# Side-chain replacements in an antibody Fv against an NTF2 family protein

The target is a nuclear transport factor 2 (NTF2) family protein from Mycobacteriales.

Target sequence: MTLDLRHIASMFYDAVAGGDVPALREVVSSSFAEDAWLRRPESLPGGGVCDGRDHILAFMEKAVGKVPLVVRAIDVNGAGTEAYAHIEITLGETSTSALEWWSYAGGQVVSVKAFYWDTAAMVGAG

Starting Fv, numbered sequentially along each chain: VH: EVQLVESGGGLVQPGGSLRLSCAASGFAISEYIMHWVRQAPGKGLEWVAYINTDSGGTDYADSVKGRFTISADTSKNTAYLQMNSLRAEDTAVYYCSRNRRETGKPFLLKYWGQGTLVTVSS VL: DIQMTQSPSSLSASVGDRVTITCRASQAIDDKLAWYQQKPGKAPKLLIYAADILKSGVPSRFSGSGSGTDFTLTISSLQPEDFATYYCQSYYDGATFGQGTKVEIK

The two are predicted to dock like this:
């Protein structure tokens, strides 16, 4: 079964926001390439690159249910190969908007890059 | 599925040359960094070389620099290792491996072929 | 250049034993460490990367720990199929392998 990128991203964010570890495991295991990567700003705790589906899952399982997240929009390009998710993320009492850039090829997610509007505020909110 | 098949190994005299091939299937090498790693009989693993198939950028272990050349032909989905001025200490099983280009960590070697034996002996 | 030193060079253990192999880097490599298993006549197989991330399909009796310069591979209950040589590898700034640890079943 090959899911489109919009559906995959939506399921991912629903699992994170809902604290649903089994759902997160399912979407990552079934829809991410084994050598997929996830990149967050190096300055953040746990920032940098998760190199591989197993690493992404281990990282995200630690985050599920601990960071409030609201999805504002998910825009997908006409070819279904790139998605841009506009989210709000809260750490402690500090919130920022973020843009997450998803890439999709061969029926699988190959990368996710996170760009935070106010990375400095997120470092301090620790 | 992902496969890496090495070939071209054999017996060669010191000072000779040999070209190894790594035929890839299940993925396009144009999206990857391709590596060669070797293992002398009864010994450990030694990284040999990589090529970034996009830029053509390469790097080599000091032990082979100037004698070995890594290359790739994306139209044939194959990486190559040209080995010149071979020495007895180059005797090893040669494995090819890959790493996804955009990770920034090109030396994590998740996939390995079965290897091809090169024997350098009089 | 980063150098990787494994300990011990070899060990003998019984089925069911807990086995621990250590690996030390000559400089800090963060968590950029991989563990491989190699059986005679076969290519190395990745077990663990990023110090403690278990590769999909690897049995849960394998685990890794450590950061910086000191790393450990643990097999919690040794099985007959775990007879092999194990290598650590730094991928911090190049590919550097430890000399290997041969695990023999008594």
């Amino acid at each position: 079964m090959t899911l489109d990128l919009r559906h995959i991203a939506s399921m991912f964010y629903d699992a994170v926001a809902g604290g649903d570890v089994p759902a997160l495991r399912e979407v990552v295991s079934s829809s991410f390439a084994e050598d997929a990567w996830l990149r967050r700003p190096e300055s953040l705790p746990g920032g940098g690159v998760c190199d591989g589906r197993d690493h992404i899952l281990a990282f995200m399982e630690k985050a599920v249910g601990k960071v409030p997240l609201v999805v504002r929009a998910i825009d997908v390009n006409g070819a279904g190969t790139e998605a841009y998710a506009h989210i709000e993320i809260t750490l402690g009492e500090t919130s920022t908007s973020a843009l997450e850039w998803w890439s999709y090829a061969g029926g699988q997610v190959v990368s996710v890059k996170a760009f935070y509007w106010d990375t400095a505020a997120m470092v301090g909110a620790g | 599925e992902v496969q890496l098949v090495e070939s071209g190994g054999g017996l060669v005299q010191p000072g000779g040359s040999l070209r190894l091939s790594c035929a890839a299937s299940g993925f396009a090498i144009s999206e990857y960094i391709m590596h060669w790693v070797r293992q002398a009989p009864g010994k450990g693993l030694e990284w040999v070389a990589y090529i970034n198939t996009d830029s053509g950028g390469t790097d080599y272990a000091d032990s082979v620099k100037g004698r070995f050349t890594i290359s790739a032909d994306t139209s044939k989905n194959t990486a190559y290792l040209q080995m010149n001025s071979l020495r007895a200490e180059d005797t090893a099983v040669y494995y090819c491996s890959r790493n996804r280009r955009e990770t920034g960590k090109p030396f994590l070697l998740k996939y390995w072929g079965q290897g091809t034996l090169v024997t350098v002996s009089s | 250049d980063i150098q990787m030193t494994q300990s011990p060079s070899s060990l003998s253990a019984s089925v069911g034993d807990r086995v621990t192999i250590t690996c030390r880097a000559s400089q800090a490599i963060d968590d950029k460490l991989a563990w491989y298993q190699q059986k005679p006549g076969k290519a190395p197989k990745l077990l663990i990367y990023a110090a403690d991330i278990l590769k999909s399909g690897v049995p849960s009796r394998f685990s890794g720990s450590g950061s910086g310069t000191d790393f450990t591979l643990t097999i919690s209950s040794l099985q007959p199929e775990d007879f092999a040589t194990y290598y650590c590898q730094s991928y911090y700034d190049g590919a550097t392998f430890g000399q290997g640890t041969k695990v023999e079943i008594k």

All structures and binding effects described here were computed, not measured.

## Variant 1: VH Arg100→Tyr + VH Tyr111→Asn

In CDR-H3, VH Arg100 formed a salt bridge and a backbone hydrogen bond with target Asp35 and touched target Val110, while VH Tyr111 hydrogen-bonded to target Glu34. With both replaced, predicted binding was much weaker, and the starting design remained the parent. No reliable binding mode emerged. Losing both links to this acidic loop may have mattered, but neither replacement could be blamed individually.

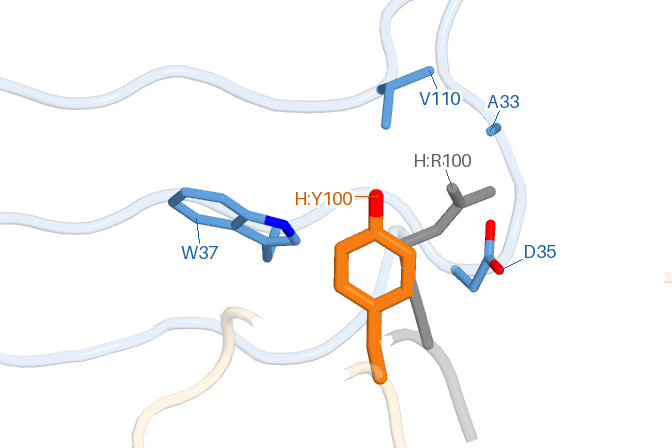
VH Arg100→Tyr near target Asp35, Trp37 and Val110, with the old side chain gray, the new one orange and target residues blue. Dashes in these pictures mark polar contacts in a single prediction; only those that persist from model to model count as bonds in the text.

## Variant 2: VH Pro106→Arg

VH Pro106, in CDR-H3, had no consistent target contact. Arginine made predicted binding much stronger, and this variant became the parent. The new residue had no consistent contact either, but VH Arg100 now reached target Trp37 and Asp51, and VH Thr103 moved from Trp37 to Val49. Removing proline may have let the loop settle differently, and positive charge may have suited the acidic surface.

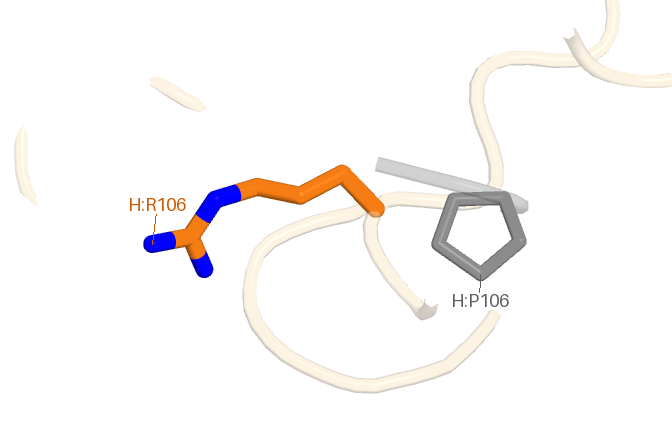
VH Pro106→Arg, with the old binder overlaid on the new pose and no target residue near enough to draw.

## Variant 3: VH Tyr111→Ala

In the new parent, VH Tyr111 rested against target Asp35. Trimming it to alanine left predicted binding about the same, so the parent was kept. Alanine made no lasting contact, suggesting that the ring contributed little.

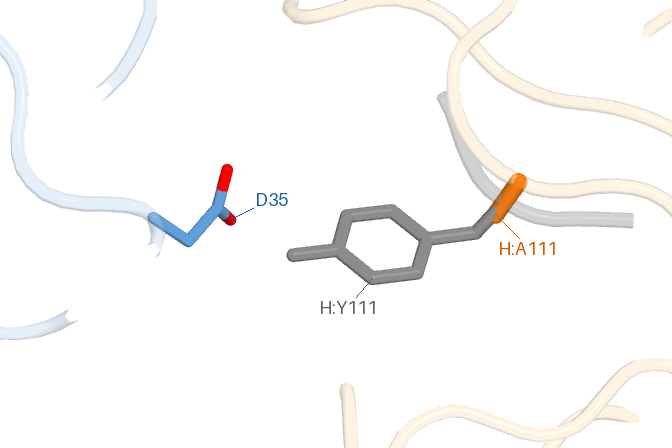
VH Tyr111→Ala beside target Asp35.

## Variant 4: VH Arg100→His

VH Arg100 paired with target Asp35 and Asp51, hydrogen-bonded to the Asp35 backbone and lay against Trp37. Predicted binding hardly changed with histidine, which was not adopted. Only the Trp37 contact survived at this position, but VH Glu102 gained salt bridges to target Arg39 and Lys113, possibly compensating.

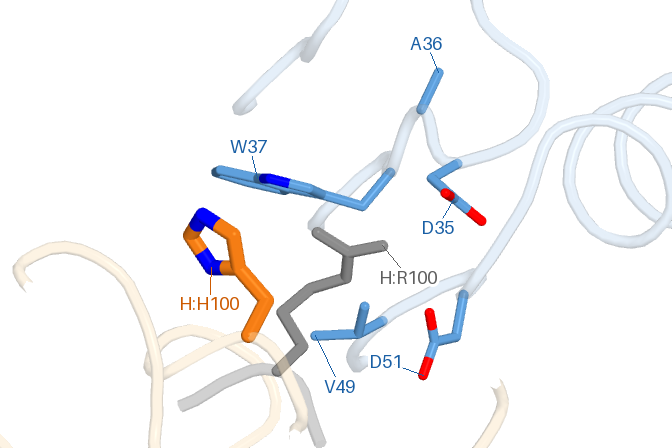
VH Arg100→His among target Asp35, Trp37 and Asp51.

## Variant 5: VH Arg100→Trp

The same arginine, spanning target Asp35, Trp37 and Asp51, was next replaced by tryptophan. Predicted binding became much weaker, and the parent stood. Like histidine, tryptophan kept only the Trp37 contact, but VH Glu102 came away from Trp37 and gained no salt bridges. The larger ring may have been harder to accommodate.

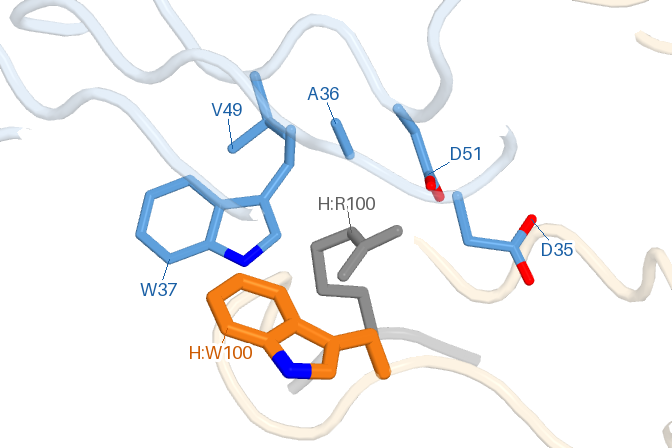
VH Arg100→Trp among target Asp35, Trp37 and Asp51.

## Variant 6: VL Tyr49→Asn

The framework residue VL Tyr49 lay against His55 on a target helix and hydrogen-bonded to the backbones of Asp51 and His55. Asparagine gave much weaker predicted binding and was discarded. It retained the Asp51 bond but lost His55. A small polar group was probably a poor substitute for nonpolar surface against the histidine ring.

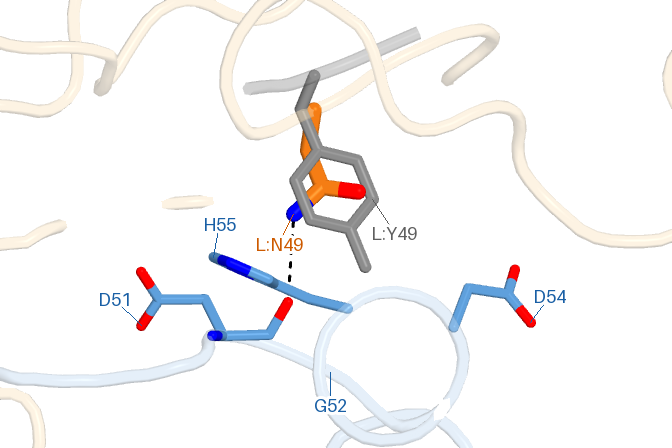
VL Tyr49→Asn near target Asp51 and His55.

## Variant 7: VL Ile53→Tyr

VL Ile53, in CDR-L2, touched Asp54 and His55 on the same target helix. With tyrosine, predicted binding was weaker, so isoleucine stayed. The ring reached target Ala58 and hydrogen-bonded to the Asp54 backbone, but the Fv shifted, and VH Arg98, Arg100 and Lys110 all lost their salt bridges to target Asp35. That displacement apparently outweighed the new contacts.

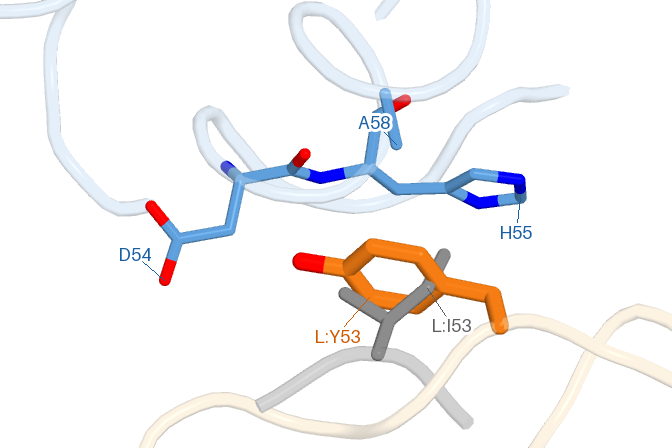
VL Ile53→Tyr against target Asp54, His55 and Ala58.

## Variant 8: VH Lys110→Phe + VL Tyr49→Leu

VH Lys110, in CDR-H3, formed salt bridges with target Asp35 and Asp51, and VL Tyr49 bonded to the target backbone beside His55. Together the replacements produced stronger predicted binding, and both entered the parent. Phenylalanine lay across the target loop residues Glu34, Asp35 and Gly52, while leucine kept the His55 contact without hydrogen bonds. VH Arg100 gave up its salt bridges and touched target Val110. Close packing seemed to replace charge pairing, although this variant alone could not divide the credit.

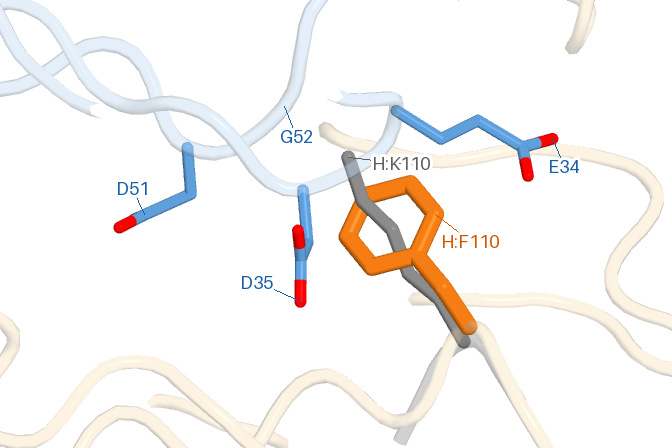
VH Lys110→Phe near target Glu34, Asp35, Asp51 and Gly52, with the old binder overlaid on the new pose.

## Variant 9: VH Arg100→Ile + VL Lys55→Tyr

VH Arg100 now leaned on target Trp37 and Val110, and VL Lys55 in CDR-L2 paired with target Glu34. The double replacement had little effect on predicted binding and was not carried forward. Isoleucine kept the arginine's contacts and added Asp35, while tyrosine hydrogen-bonded to Glu34. Neither positive charge appeared essential, though opposing effects could have cancelled.

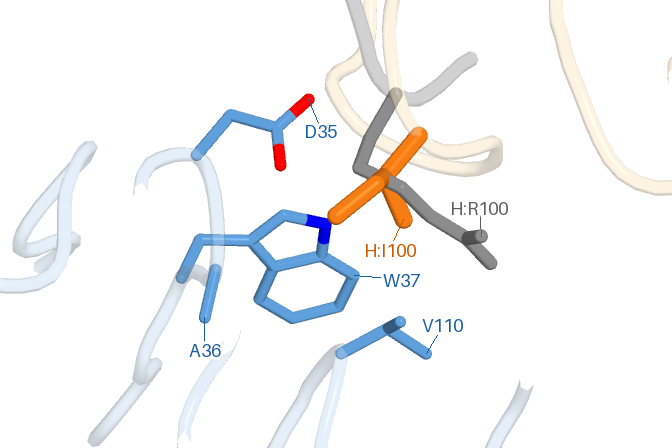
VH Arg100→Ile near target Asp35, Trp37 and Val110.

## Variant 10: VH Phe110→Ile

VH Phe110 covered target Glu34, Asp35 and Gly52. Isoleucine led to weaker predicted binding, and phenylalanine was retained. The branched side chain touched both acids but missed Gly52, suggesting that reach and a flat shape mattered beyond hydrophobicity.

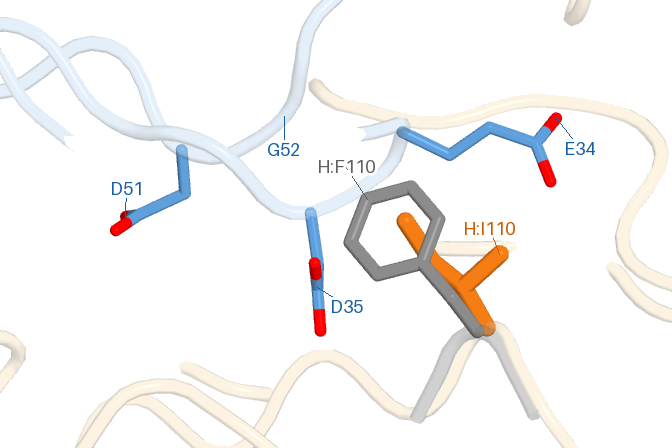
VH Phe110→Ile near target Glu34, Asp35 and Gly52.

## Variant 11: VH Phe110→Lys

The ring over target Glu34, Asp35 and Gly52 was returned to lysine, with VL Leu49 still present. Predicted binding was much weaker, leaving the parent unchanged. Lysine paired with target Asp51 and VH Arg100 returned to Asp35, but CDR-H3 lost contacts with Trp37, Val49 and Val110. This single reversal showed that phenylalanine mattered alongside VL Leu49, probably through better packing.

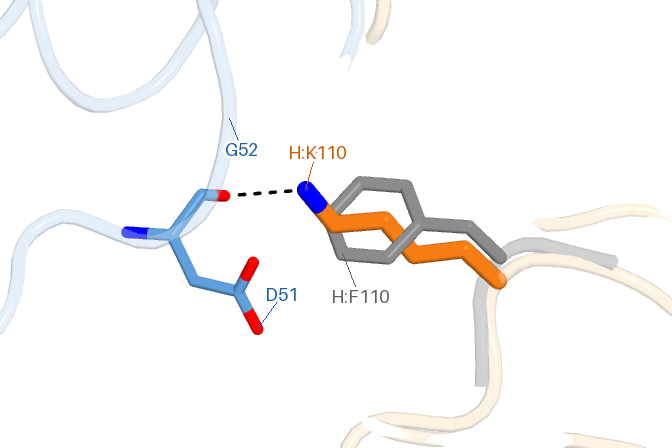
VH Phe110→Lys near target Asp51 and Gly52.

## Variant 12: VL Leu49→Val

VL Leu49 sat against target His55. Shortening it to valine made no real difference to predicted binding, and leucine stayed. Valine only grazed target Asp51 and His55, so tight packing here seemed unnecessary in this parent. The earlier loss with asparagine may therefore have reflected its polarity, or the different parent, more than its size.

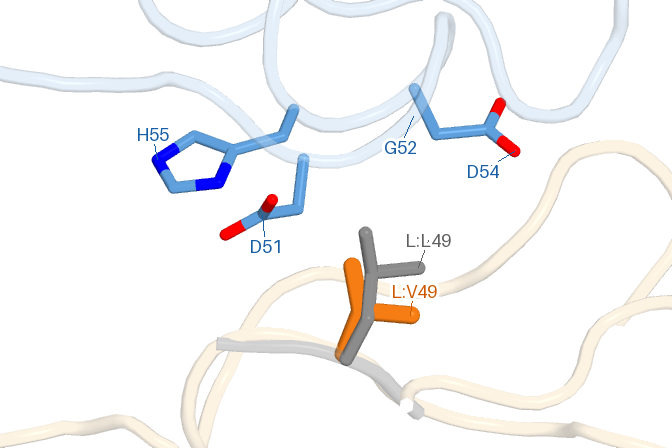
VL Leu49→Val near target Asp51 and His55.

## Variant 13: VH Glu102→Asp

VH Glu102, in CDR-H3, rested on Trp37 in a target strand. Stronger predicted binding followed with aspartate, and this variant became the parent. The shorter side chain scarcely reached Trp37, but the backbone of VH Arg101 now hydrogen-bonded to it, and VH Glu31 met target Ala105. Shortening the acid may have let the loop approach the strand more closely.

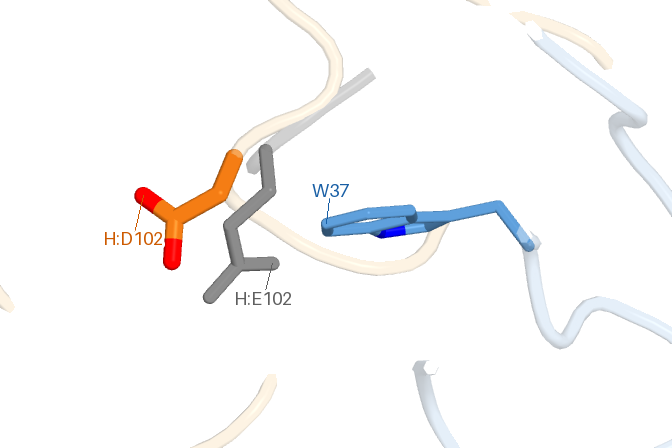
VH Glu102→Asp beside target Trp37.

## Variant 14: VH Phe110→Lys + VL Ala50→Asn

VH Phe110 still covered target Glu34, Asp35 and Gly52, and VL Ala50 in CDR-L2 touched target His55. Replacing both left predicted binding much weaker, and neither change was kept. Lysine paired with Glu34 and asparagine preserved the His55 contact, but the newly gained Trp37 bond and Ala105 contact vanished. Given variant 11, lysine was the likelier cause, while asparagine's own effect remained unknown.

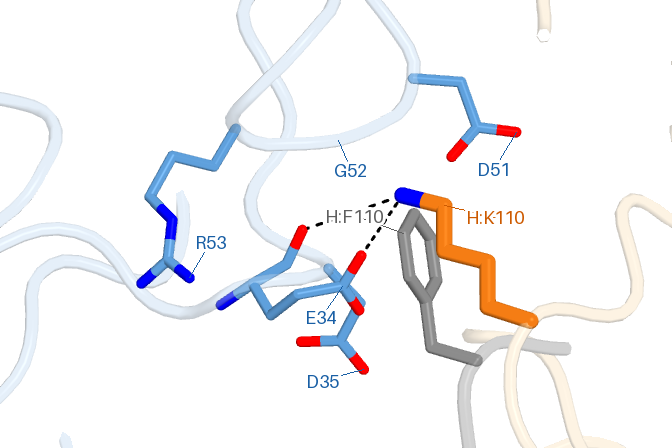
VH Phe110→Lys near target Glu34, Asp35, Asp51 and Gly52.

## Variant 15: VH Phe110→Arg

Arginine was next placed where VH Phe110 met target Glu34, Asp35 and Gly52. The result was much weaker predicted binding, so the parent was kept. Arginine formed a salt bridge with Glu34 and bonded to the Asp51 backbone, yet the Gly52 contact, the VH Arg101 bond to Trp37 and the Ala105 contact were lost. As with lysine, charge pairing apparently could not replace the ring's fit.

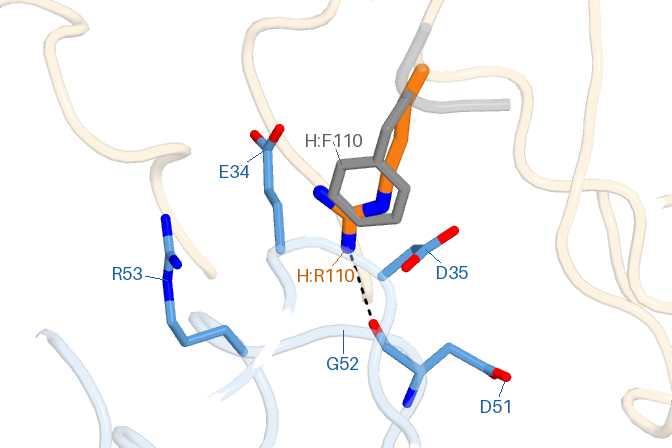
VH Phe110→Arg near target Glu34, Asp35, Asp51 and Gly52.

## Variant 16: VH Arg101→Leu

VH Arg101, in CDR-H3, hydrogen-bonded to target Trp37 through its own backbone. Predicted binding was essentially unchanged with leucine, and arginine stayed. The bond persisted, as expected for a main-chain interaction.

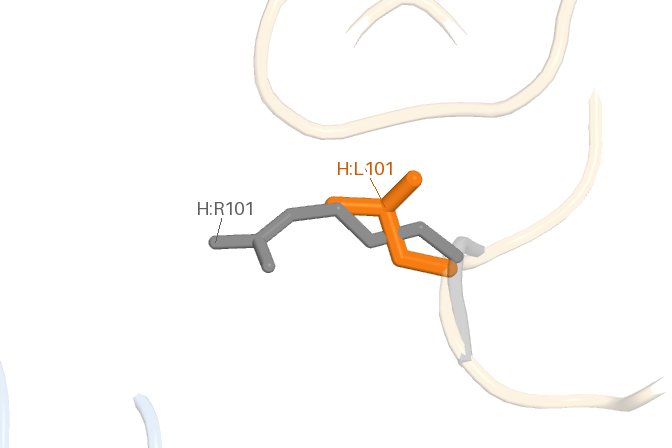
VH Arg101→Leu, with no target residue near enough to draw.

## The final design and the target's preferences

Variant 13 was the best overall, carrying VH Glu102→Asp + VH Pro106→Arg + VH Lys110→Phe + VL Tyr49→Leu. Its predicted binding was much stronger than that of the starting Fv, and its interface was modelled with confidence.

Final sequence: VH: EVQLVESGGGLVQPGGSLRLSCAASGFAISEYIMHWVRQAPGKGLEWVAYINTDSGGTDYADSVKGRFTISADTSKNTAYLQMNSLRAEDTAVYYCSRNRRDTGKRFLLFYWGQGTLVTVSS VL: DIQMTQSPSSLSASVGDRVTITCRASQAIDDKLAWYQQKPGKAPKLLILAADILKSGVPSRFSGSGSGTDFTLTISSLQPEDFATYYCQSYYDGATFGQGTKVEIK

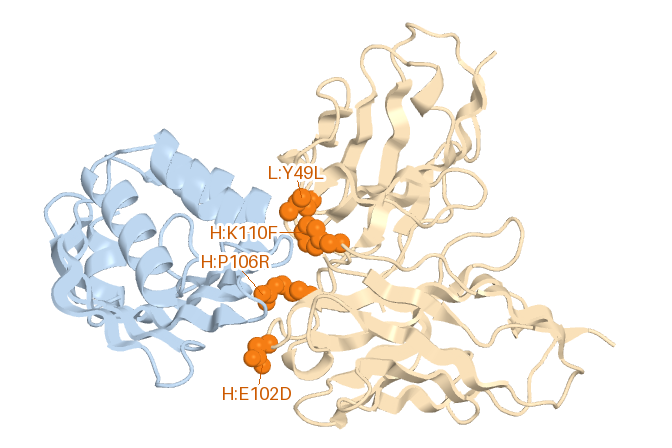
The whole final complex, with the target pale blue, the binder pale orange and side chains that differ from the start as orange spheres.

The predictions favored phenylalanine at VH 110, lying across target Glu34, Asp35 and Gly52. Despite the neighboring acids, lysine and arginine did much worse there, and isoleucine also fell short. Positive charge found a place nearby in the final model: VH Arg98 paired with target Asp35, VL Lys55 with Glu34, and VH Arg106, in place of proline, with Asp51, although it also lay near target Arg39.

Along target Trp37, the models favored the short aspartate at VH 102, which accompanied a backbone hydrogen bond from VH 101. At VH 100, arginine, histidine and, in a double replacement, isoleucine were tolerated. The side chains of VH 101 and VH 111 seemed to matter little.

Against target Asp54 and His55, the predictions favored nonpolar surface: leucine or valine at VL 49 alongside VH Phe110, and isoleucine at VL 53. They argued against asparagine at VL 49, tyrosine at VL 53, large aromatic rings at VH 100, and trading the ring at VH 110 for a salt bridge.